# Redesigning a minibinder for a Pseudomonas NIPSNAP protein

The target was a NIPSNAP domain-containing protein from Pseudomonas, and the sequence used may represent one domain of it. The site was a largely helical surface with exposed nonpolar side chains, several charged ones, and an adjoining loop and strand.

Target sequence: MITCHVKYVIDPYQLAEFEAYSKAWIGIVQRLGGTHHGYFLPSEGASNIAYCLFSFSSLAEYERYRQAALSDPQSTALVASVVEKKFILSYERSFMRPLLS

Starting minibinder, 89 residues: GDEEIEEFLDKYFDGDREDKEAIREALARVFRELGIENRDLILDYVDEAGFAEPAAVKIVLFAALKDLSEEELERFIERFEELFAEARQ

Predicted starting complex, target first:
Amino acid sequence: MITCHVKYVIDPYQLAEFEAYSKAWIGIVQRLGGTHHGYFLPSEGASNIAYCLFSFSSLAEYERYRQAALSDPQSTALVASVVEKKFILSYERSFMRPLLS
Amino acid sequence: GDEEIEEFLDKYFDGDREDKEAIREALARVFRELGIENRDLILDYVDEAGFAEPAAVKIVLFAALKDLSEEELERFIERFEELFAEARQ
Repeated sequence: MITCHVKYVIDPYQLAEFEAYSKAWIGIVQRLGGTHHGYFLPSEGASNIAYCLFSFSSLAEYERYRQAALSDPQSTALVASVVEKKFILSYERSFMRPLLS
Repeated sequence: GDEEIEEFLDKYFDGDREDKEAIREALARVFRELGIENRDLILDYVDEAGFAEPAAVKIVLFAALKDLSEEELERFIERFEELFAEARQ
């Protein structure tokens, strides 16, 4: 199993936009065969940092998901919305081995 | 305007091309020179989708370019074409 960790630096004045983006991505990842563990949004502390975690059975399954997402109109619209509205300033993606028990 | 952006994208991103690496290099350089916001996200998307999904790439690039004024778009296209010609050598 492989877990994708994403750290986002977001525009704190556009949290609602980031939240809608995140909710849509939870659905897309699940529809395309992944297990989404959730987004973790600002609460107390830094107002502009968020995280998400989602998993696939292997890196090969992750790669299949990436190809399917590239041809998915909902995914393309979400990426275009980030480019238009600029609520994500930067991100870091890491692939990790989960230790769940 | 929108027509100019569409013409540009159709010219460089509408199918298989032997000069894709020159296009990608020119795009990365002009985005850096003009300080395009979210350029790393946009360029990562283009690199991943590249020659496999031209329609998706054009949608994302259209979103990036429509924020430019007419003067900025003109400068972007002119500079891209200079860098593309240079990269093809």

All structures and binding effects described here, however plausible, were computed rather than measured.

In the starting model, the binder's third and fourth helices supplied most of the interface. Binder I42, Y45, A49, V60 and A63 together covered target L70, V79 and V83, while binder E48, K66 and D67 formed salt bridges with target R66, E84 and K86, respectively. Each trial altered the working design, meaning the best design so far, and was compared with it.

## Trial 1: K66I

The predicted effect of K66I was strongly negative. In helix 4, binder K66 had paired with target E84, which uncharged isoleucine could not do. Losing that salt bridge may have contributed, but the variant had no reliable bound structure to confirm it.

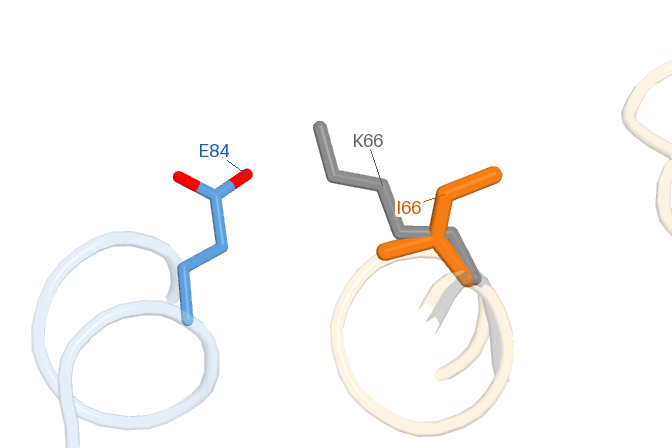
K66I overlaid on the earlier pose near target E84, with the old side chain gray, the new one orange and the target blue. The close-ups each come from a single predicted structure, whose polar contacts are dashed; a bond that most other predictions lack is treated as absent in the text.

## Trial 2: I42K/E48L/A56I/A63V

I42K/E48L/A56I/A63V had a large negative predicted effect. It put a charge where binder I42 had met target V83, removed the acid paired with target R66, and enlarged two alanines in helix 4. The binding arrangement became uncertain, and no single change could be blamed.

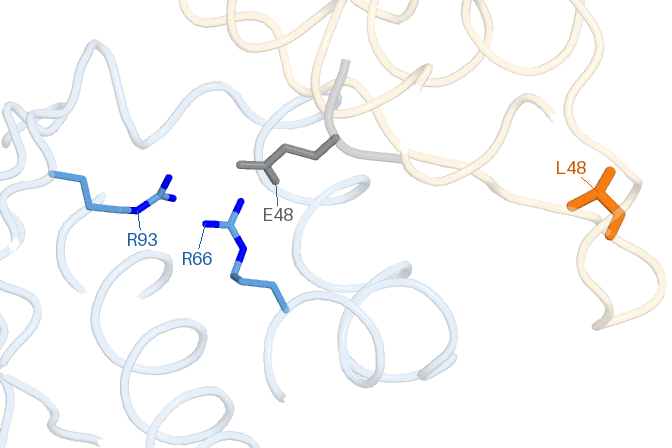
E48L superimposed on the earlier pose, with target R66 and R93.

## Trial 3: N38V/I42F/Y45G/A64I

For N38V/I42F/Y45G/A64I, the prediction was strongly negative. Binder N38 lost the amide that had hydrogen-bonded to the backbone of target I88, and Y45G deleted a ring covering target L70 and V79. The other changes added bulk near target V83. No dependable complex emerged to separate these effects.

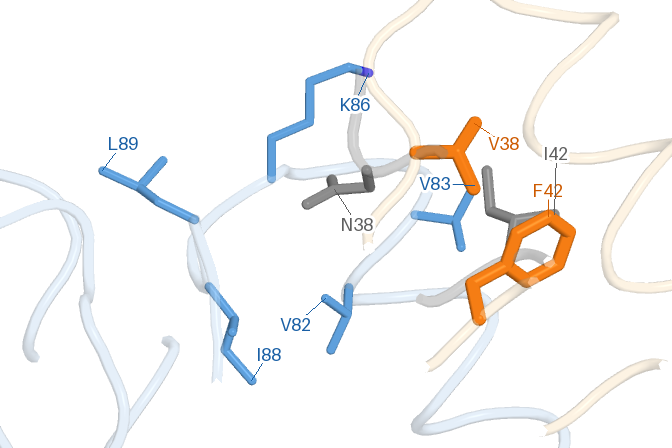
N38V and I42F on the earlier pose, with target V82, V83, K86, I88 and L89.

## Trial 4: A56T

A56T was negative in its predicted effect. Binder A56, in helix 4, had only grazed target L70 and T76. Branched threonine generally suits a helix less well than alanine, but the variant could not be placed reliably, so the cause stayed open.

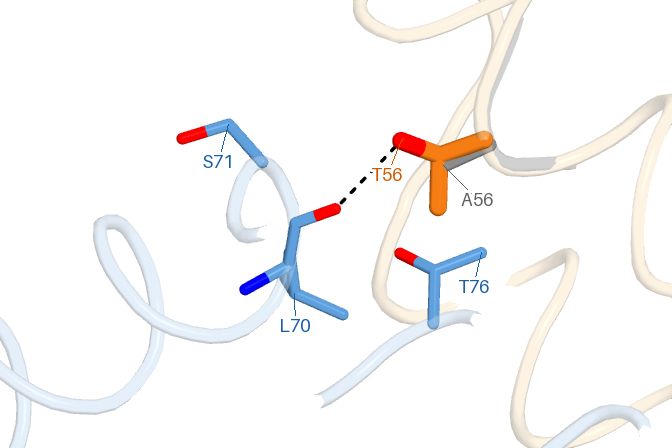
A56T beside target L70, S71 and T76.

## Trial 5: E37Y/N38L/E48Q/K66H

Together, E37Y/N38L/E48Q/K66H gave a negative predicted effect. The binder's loop residues E37 and N38 had engaged target K86 and I88, while its E48 and K66 had formed salt bridges. Glutamine and mostly neutral histidine probably replaced those charges poorly, although the new contacts were unresolved.

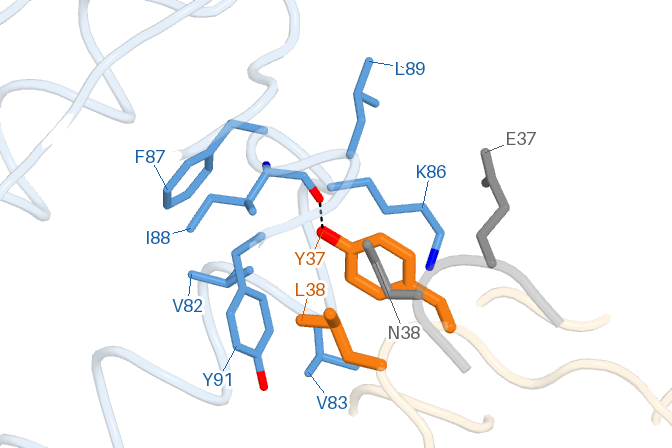
E37Y and N38L near target V83, K86, I88, L89 and Y91.

## Trial 6: E37R/N38G/E48F/E53N

A large negative effect was predicted for E37R/N38G/E48F/E53N. Arginine brought a like charge to a position beside target K86, glycine removed the side chain bonded to target I88, and phenylalanine could not form a salt bridge with target R66. Without a trustworthy complex, neither their roles nor that of E53N could be assigned.

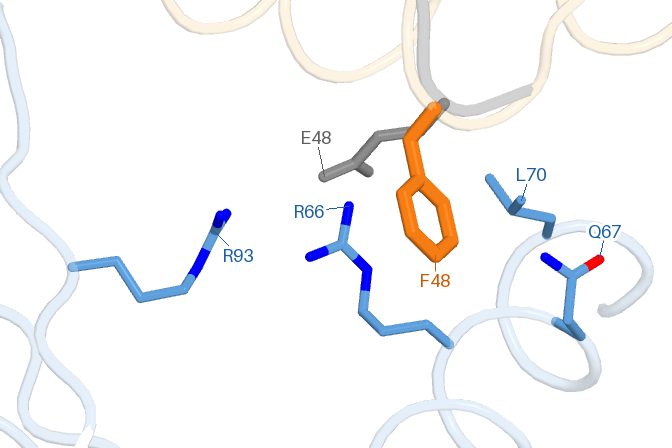
E48F with target R66, Q67, L70 and R93.

## Trial 7: D44L/E53Y/A56E/A85E

The changes D44L/E53Y/A56E/A85E produced a strongly negative prediction. Leucine could not keep the hydrogen bond from binder D44 to target Y91, and both E53Y and A56E altered charge and size near target L70. Binder A85, in helix 5, had made no lasting contact. Where the variant would sit was unclear.

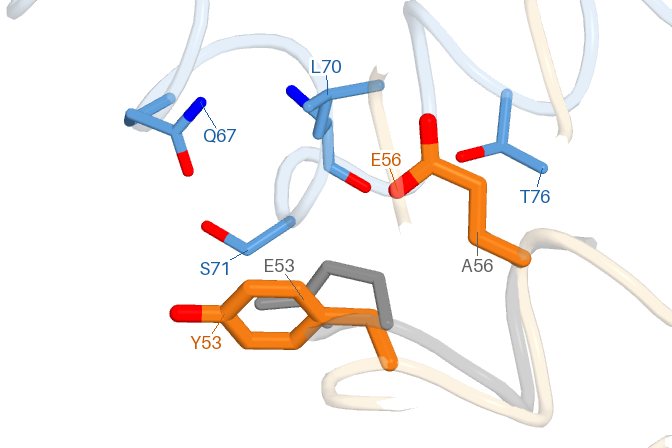
A56E and E53Y overlaid on the earlier pose, with target Q67, L70, S71 and T76.

## Trial 8: L41P

With L41P, the predicted effect was strongly negative. Binder L41 had rested against target Y91, and the variant yielded no convincing complex. Proline lacks a backbone amide hydrogen and restricts the chain, so it may have distorted helix 3 as well as shortening the side chain's reach.

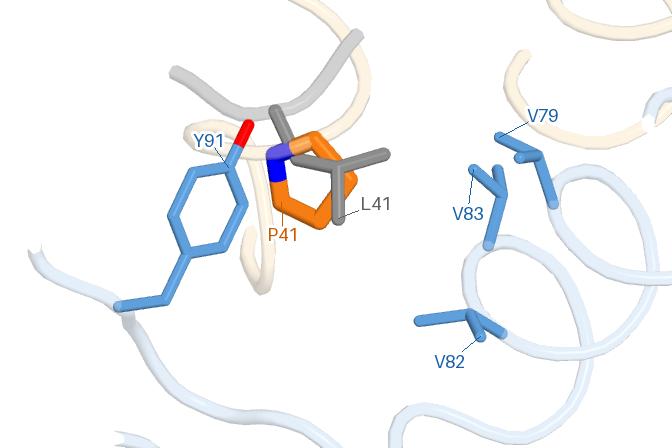
L41P with target V79, V82, V83 and Y91.

## Trial 9: N38L/L41M/E53Y/A56G

N38L/L41M/E53Y/A56G carried a large negative predicted effect. The first three changes replaced residues that had met target I88, Y91 and L70, respectively, while glycine may have loosened helix 4. With no reliable new contacts, the result judged only the combination. The starting sequence remained the working design.

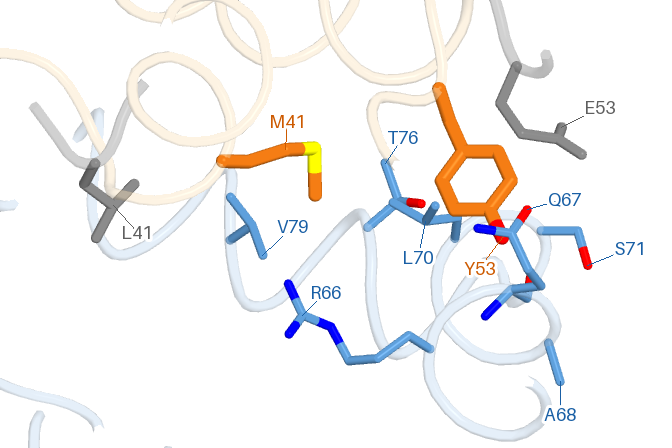
E53Y and L41M on the earlier pose, with target residues including Q67, L70, S71 and V79.

## Trial 10: N38G/Y45F/E53P/A63M

The prediction for N38G/Y45F/E53P/A63M was strongly negative. Binder A63 had fitted against target A80, V83 and E84, where methionine may have been too large. However, glycine and proline also altered the binder's loops, and its Y45 lost a hydroxyl. The uncertain model could not distinguish among these causes.

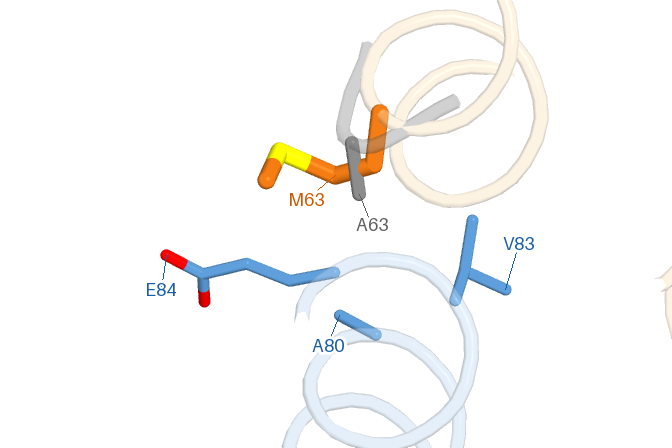
A63M beside target A80, V83 and E84.

## Trial 11: E53Y

E53Y had a large positive predicted effect. In the loop before helix 4, binder E53 had lain against target L70 and S71. Tyrosine kept those contacts and also reached target Q67, suggesting that a broad ring covered this partly nonpolar surface better than a carboxylate.

E53Y entered the working design. Its presence in trials 7 and 9 showed that accompanying changes could mask a favorable one.

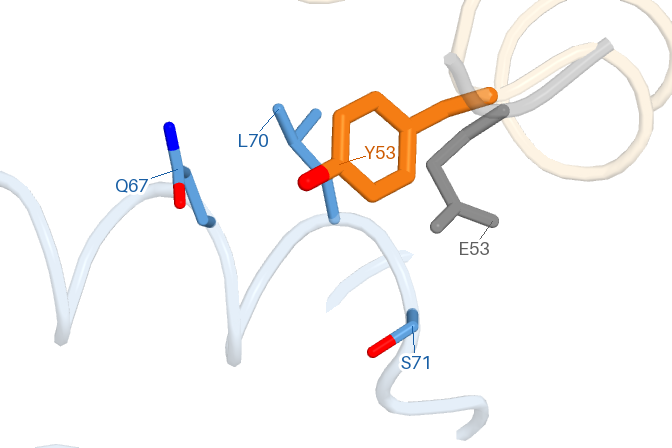
E53Y with target Q67, L70 and S71.

## Trial 12: E48I/A49D/K66N/D67Y

For E48I/A49D/K66N/D67Y, the predicted effect was strongly negative. The set removed the acids paired with target R66 and K86 and put a charge where binder A49 had touched target L70. Binder K66 no longer had a persistent contact to lose. Broken ion pairs and a buried charge were plausible costs, but no reliable complex was obtained.

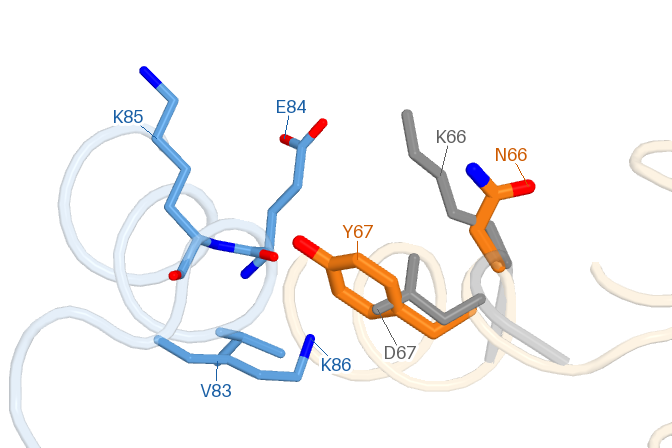
D67Y and K66N superimposed on the earlier pose, with target V83, E84, K85 and K86.

## Trial 13: A64L

A64L gave a strongly negative predicted effect. Like alanine, leucine at this helix 4 position only brushed target V83. Elsewhere, binder L41 gained contact with target I88, but binder N38 lost its hydrogen bond to that residue's backbone and binder Y53 left target S71. The extra bulk may have shifted the fit.

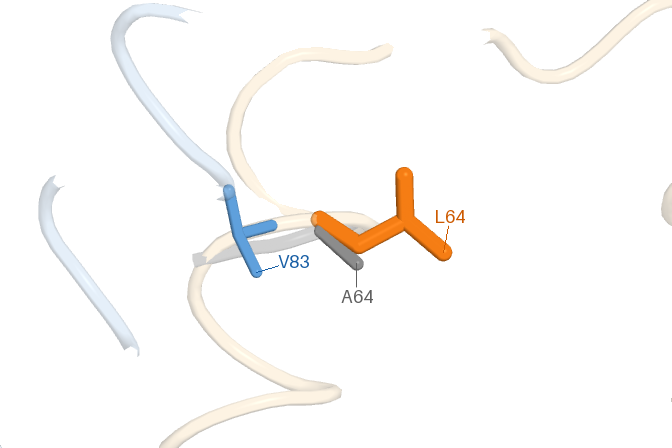
A64L beside target V83.

## Trial 14: E37R/N38G/E48Q/Y53N

The combination E37R/N38G/E48Q/Y53N was predicted to have a large negative effect. It removed the ring spanning target Q67, L70 and S71, the amide bonded to target I88 and the charge paired with target R66, while adding arginine near target K86. Any of these could have mattered, and the binder's placement was unresolved.

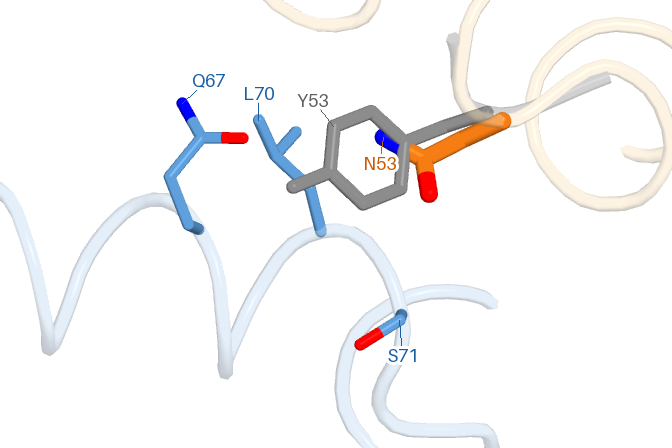
Y53N near target Q67, L70 and S71.

## Trial 15: A56P

The predicted effect of A56P was strongly negative. Proline made firmer contact with target T76 than alanine had, but binder Y53 lost contact with target Q67. A constrained backbone in helix 4 may have repositioned the preceding loop, outweighing the local gain.

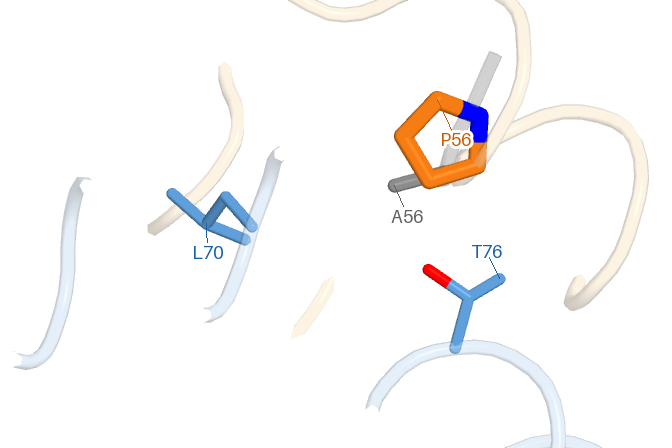
A56P with target L70 and T76.

## Trial 16: Y53N

On its own, Y53N had a large negative predicted effect. The ring's contacts with target Q67, L70 and S71 gave way to a hydrogen bond to the backbone of target L70. Binder Y45 also gained a hydrogen bond to target T76, and binder E48 reached target L70. These additions apparently could not replace the aromatic surface.

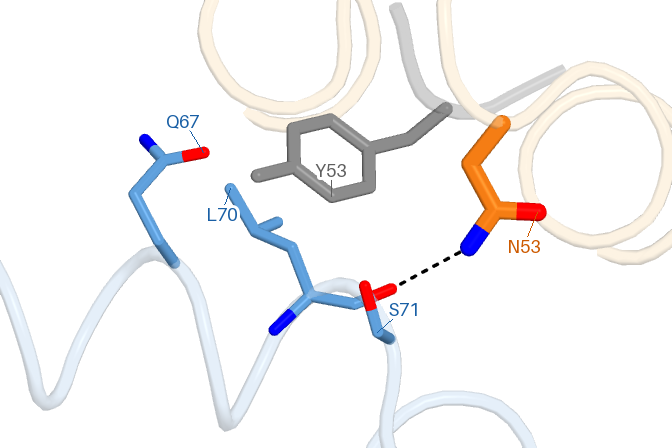
Y53N alongside target Q67, L70 and S71.

## Trial 17: I42E

A strongly negative prediction followed I42E. In helix 3, binder I42 had made a hydrophobic contact with target V83. Burying glutamate there would strip water from a charged group, a likely cost, although the variant had no dependable bound structure.

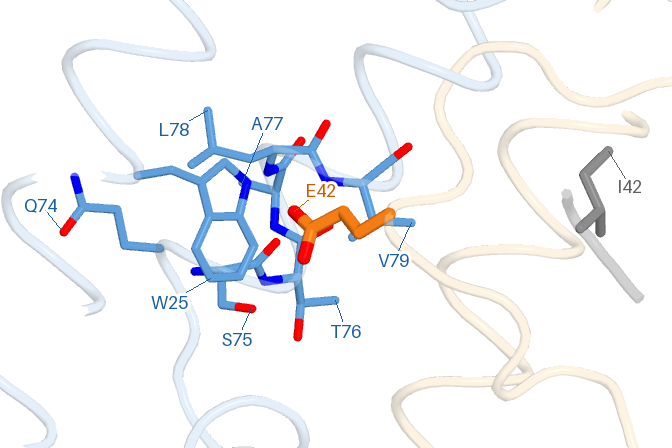
I42E overlaid on the earlier pose, with target residues including W25, T76, A77 and V79.

## Trial 18: E48M

For E48M, the predicted effect was negative. Methionine in helix 3 lay against target R66 and L70, but the salt bridge to that arginine disappeared, and binder Y53 lost contact with target S71. Nonpolar contact seemed an incomplete substitute for charge pairing. The working design still carried only E53Y.

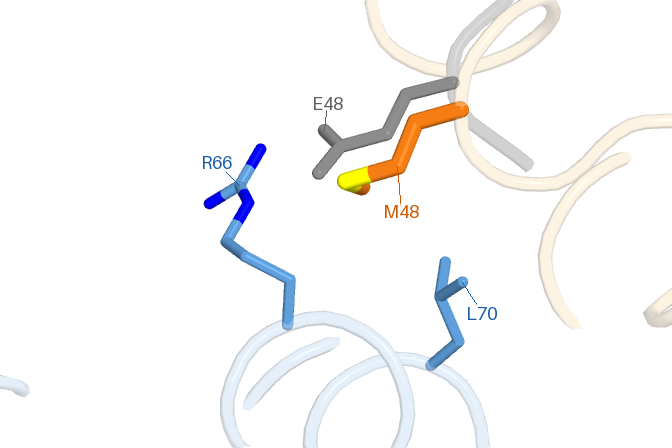
E48M with target R66 and L70.

## Trial 19: N38L/L41M/A52K/I59E

N38L/L41M/A52K/I59E had a large positive predicted effect, and all four changes were kept. Binder L38 traded asparagine's hydrogen bond to the target backbone for contact with target K86 and L89. Binder M41 retained the contact with target Y91 and extended to target I88 and S90, as suited a long, flexible side chain.

In helix 4, binder E59 stayed against target T76, added a hydrogen bond to it and reached target A80. Binder K52, in a loop, only skimmed target Q67, where alanine had made no steady contact. Binder D44 lost its hydrogen bond to target Y91.

Broader coverage of the strand and the new polar contact may both have helped, but no change was isolated. N38L and L41M had also accompanied E53Y in trial 9, so the opposite outcomes could have reflected A56G there, A52K/I59E here, or both.

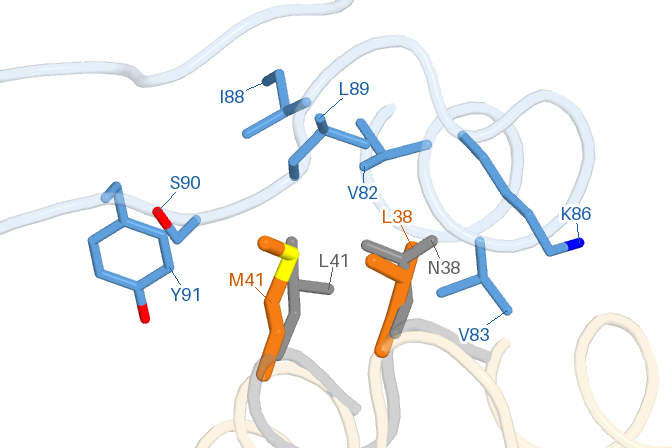
L41M and N38L with target V82, V83, K86, I88, L89, S90 and Y91.

## The resulting design

The best design came from trial 19 and carried N38L/L41M/A52K/E53Y/I59E. Relative to the start, the predicted effect was strongly positive, and the interface was modelled with confidence. In this model, binder Y53 also hydrogen-bonded to target Q67, and binder A56 rested against target T76.

Final sequence: GDEEIEEFLDKYFDGDREDKEAIREALARVFRELGIELRDMILDYVDEAGFKYPAAVKEVLFAALKDLSEEELERFIERFEELFAEARQ

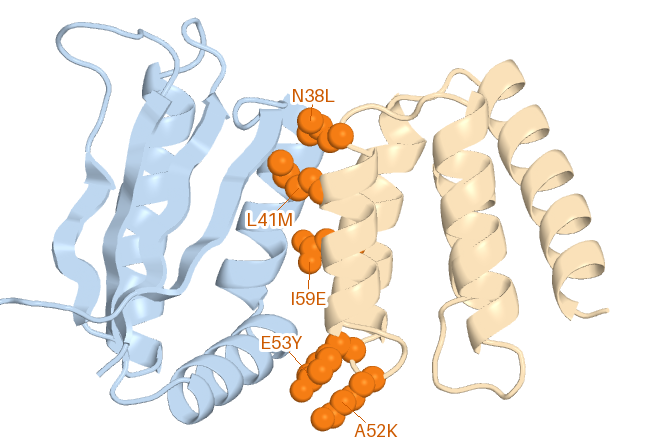
The whole final complex, with the target pale blue, the binder pale orange and side chains that differ from the start as orange spheres.

## What this target wants from a binder

The predictions most clearly favored tyrosine at binder position 53, covering target Q67, L70 and S71. In single changes, it outperformed both glutamate and asparagine. They also favored, as a group, nonpolar side chains at binder positions 38 and 41 along the target's loop and strand, lysine at 52, and glutamate at 59 as a hydrogen-bond partner for target T76.

The favored interface kept a hydrophobic center, with binder I42, Y45, A49, V60 and A63 over target L70, V79, A80 and V83. Around it, acids at binder positions 48 and 67 paired with target R66 and K86. Among these binder residues, only I42 and E48 were tested individually.

The predictions argued against an acid at binder position 42, proline at 41 or 56, and enlarging the alanines at 56 and 64. Replacing binder E48 or K66 with a nonpolar residue was also unfavorable, although the lysine's salt bridge did not persist in the best design. Overall, they favored broader coverage around the hydrophobic center that left the tyrosine at binder position 53 undisturbed.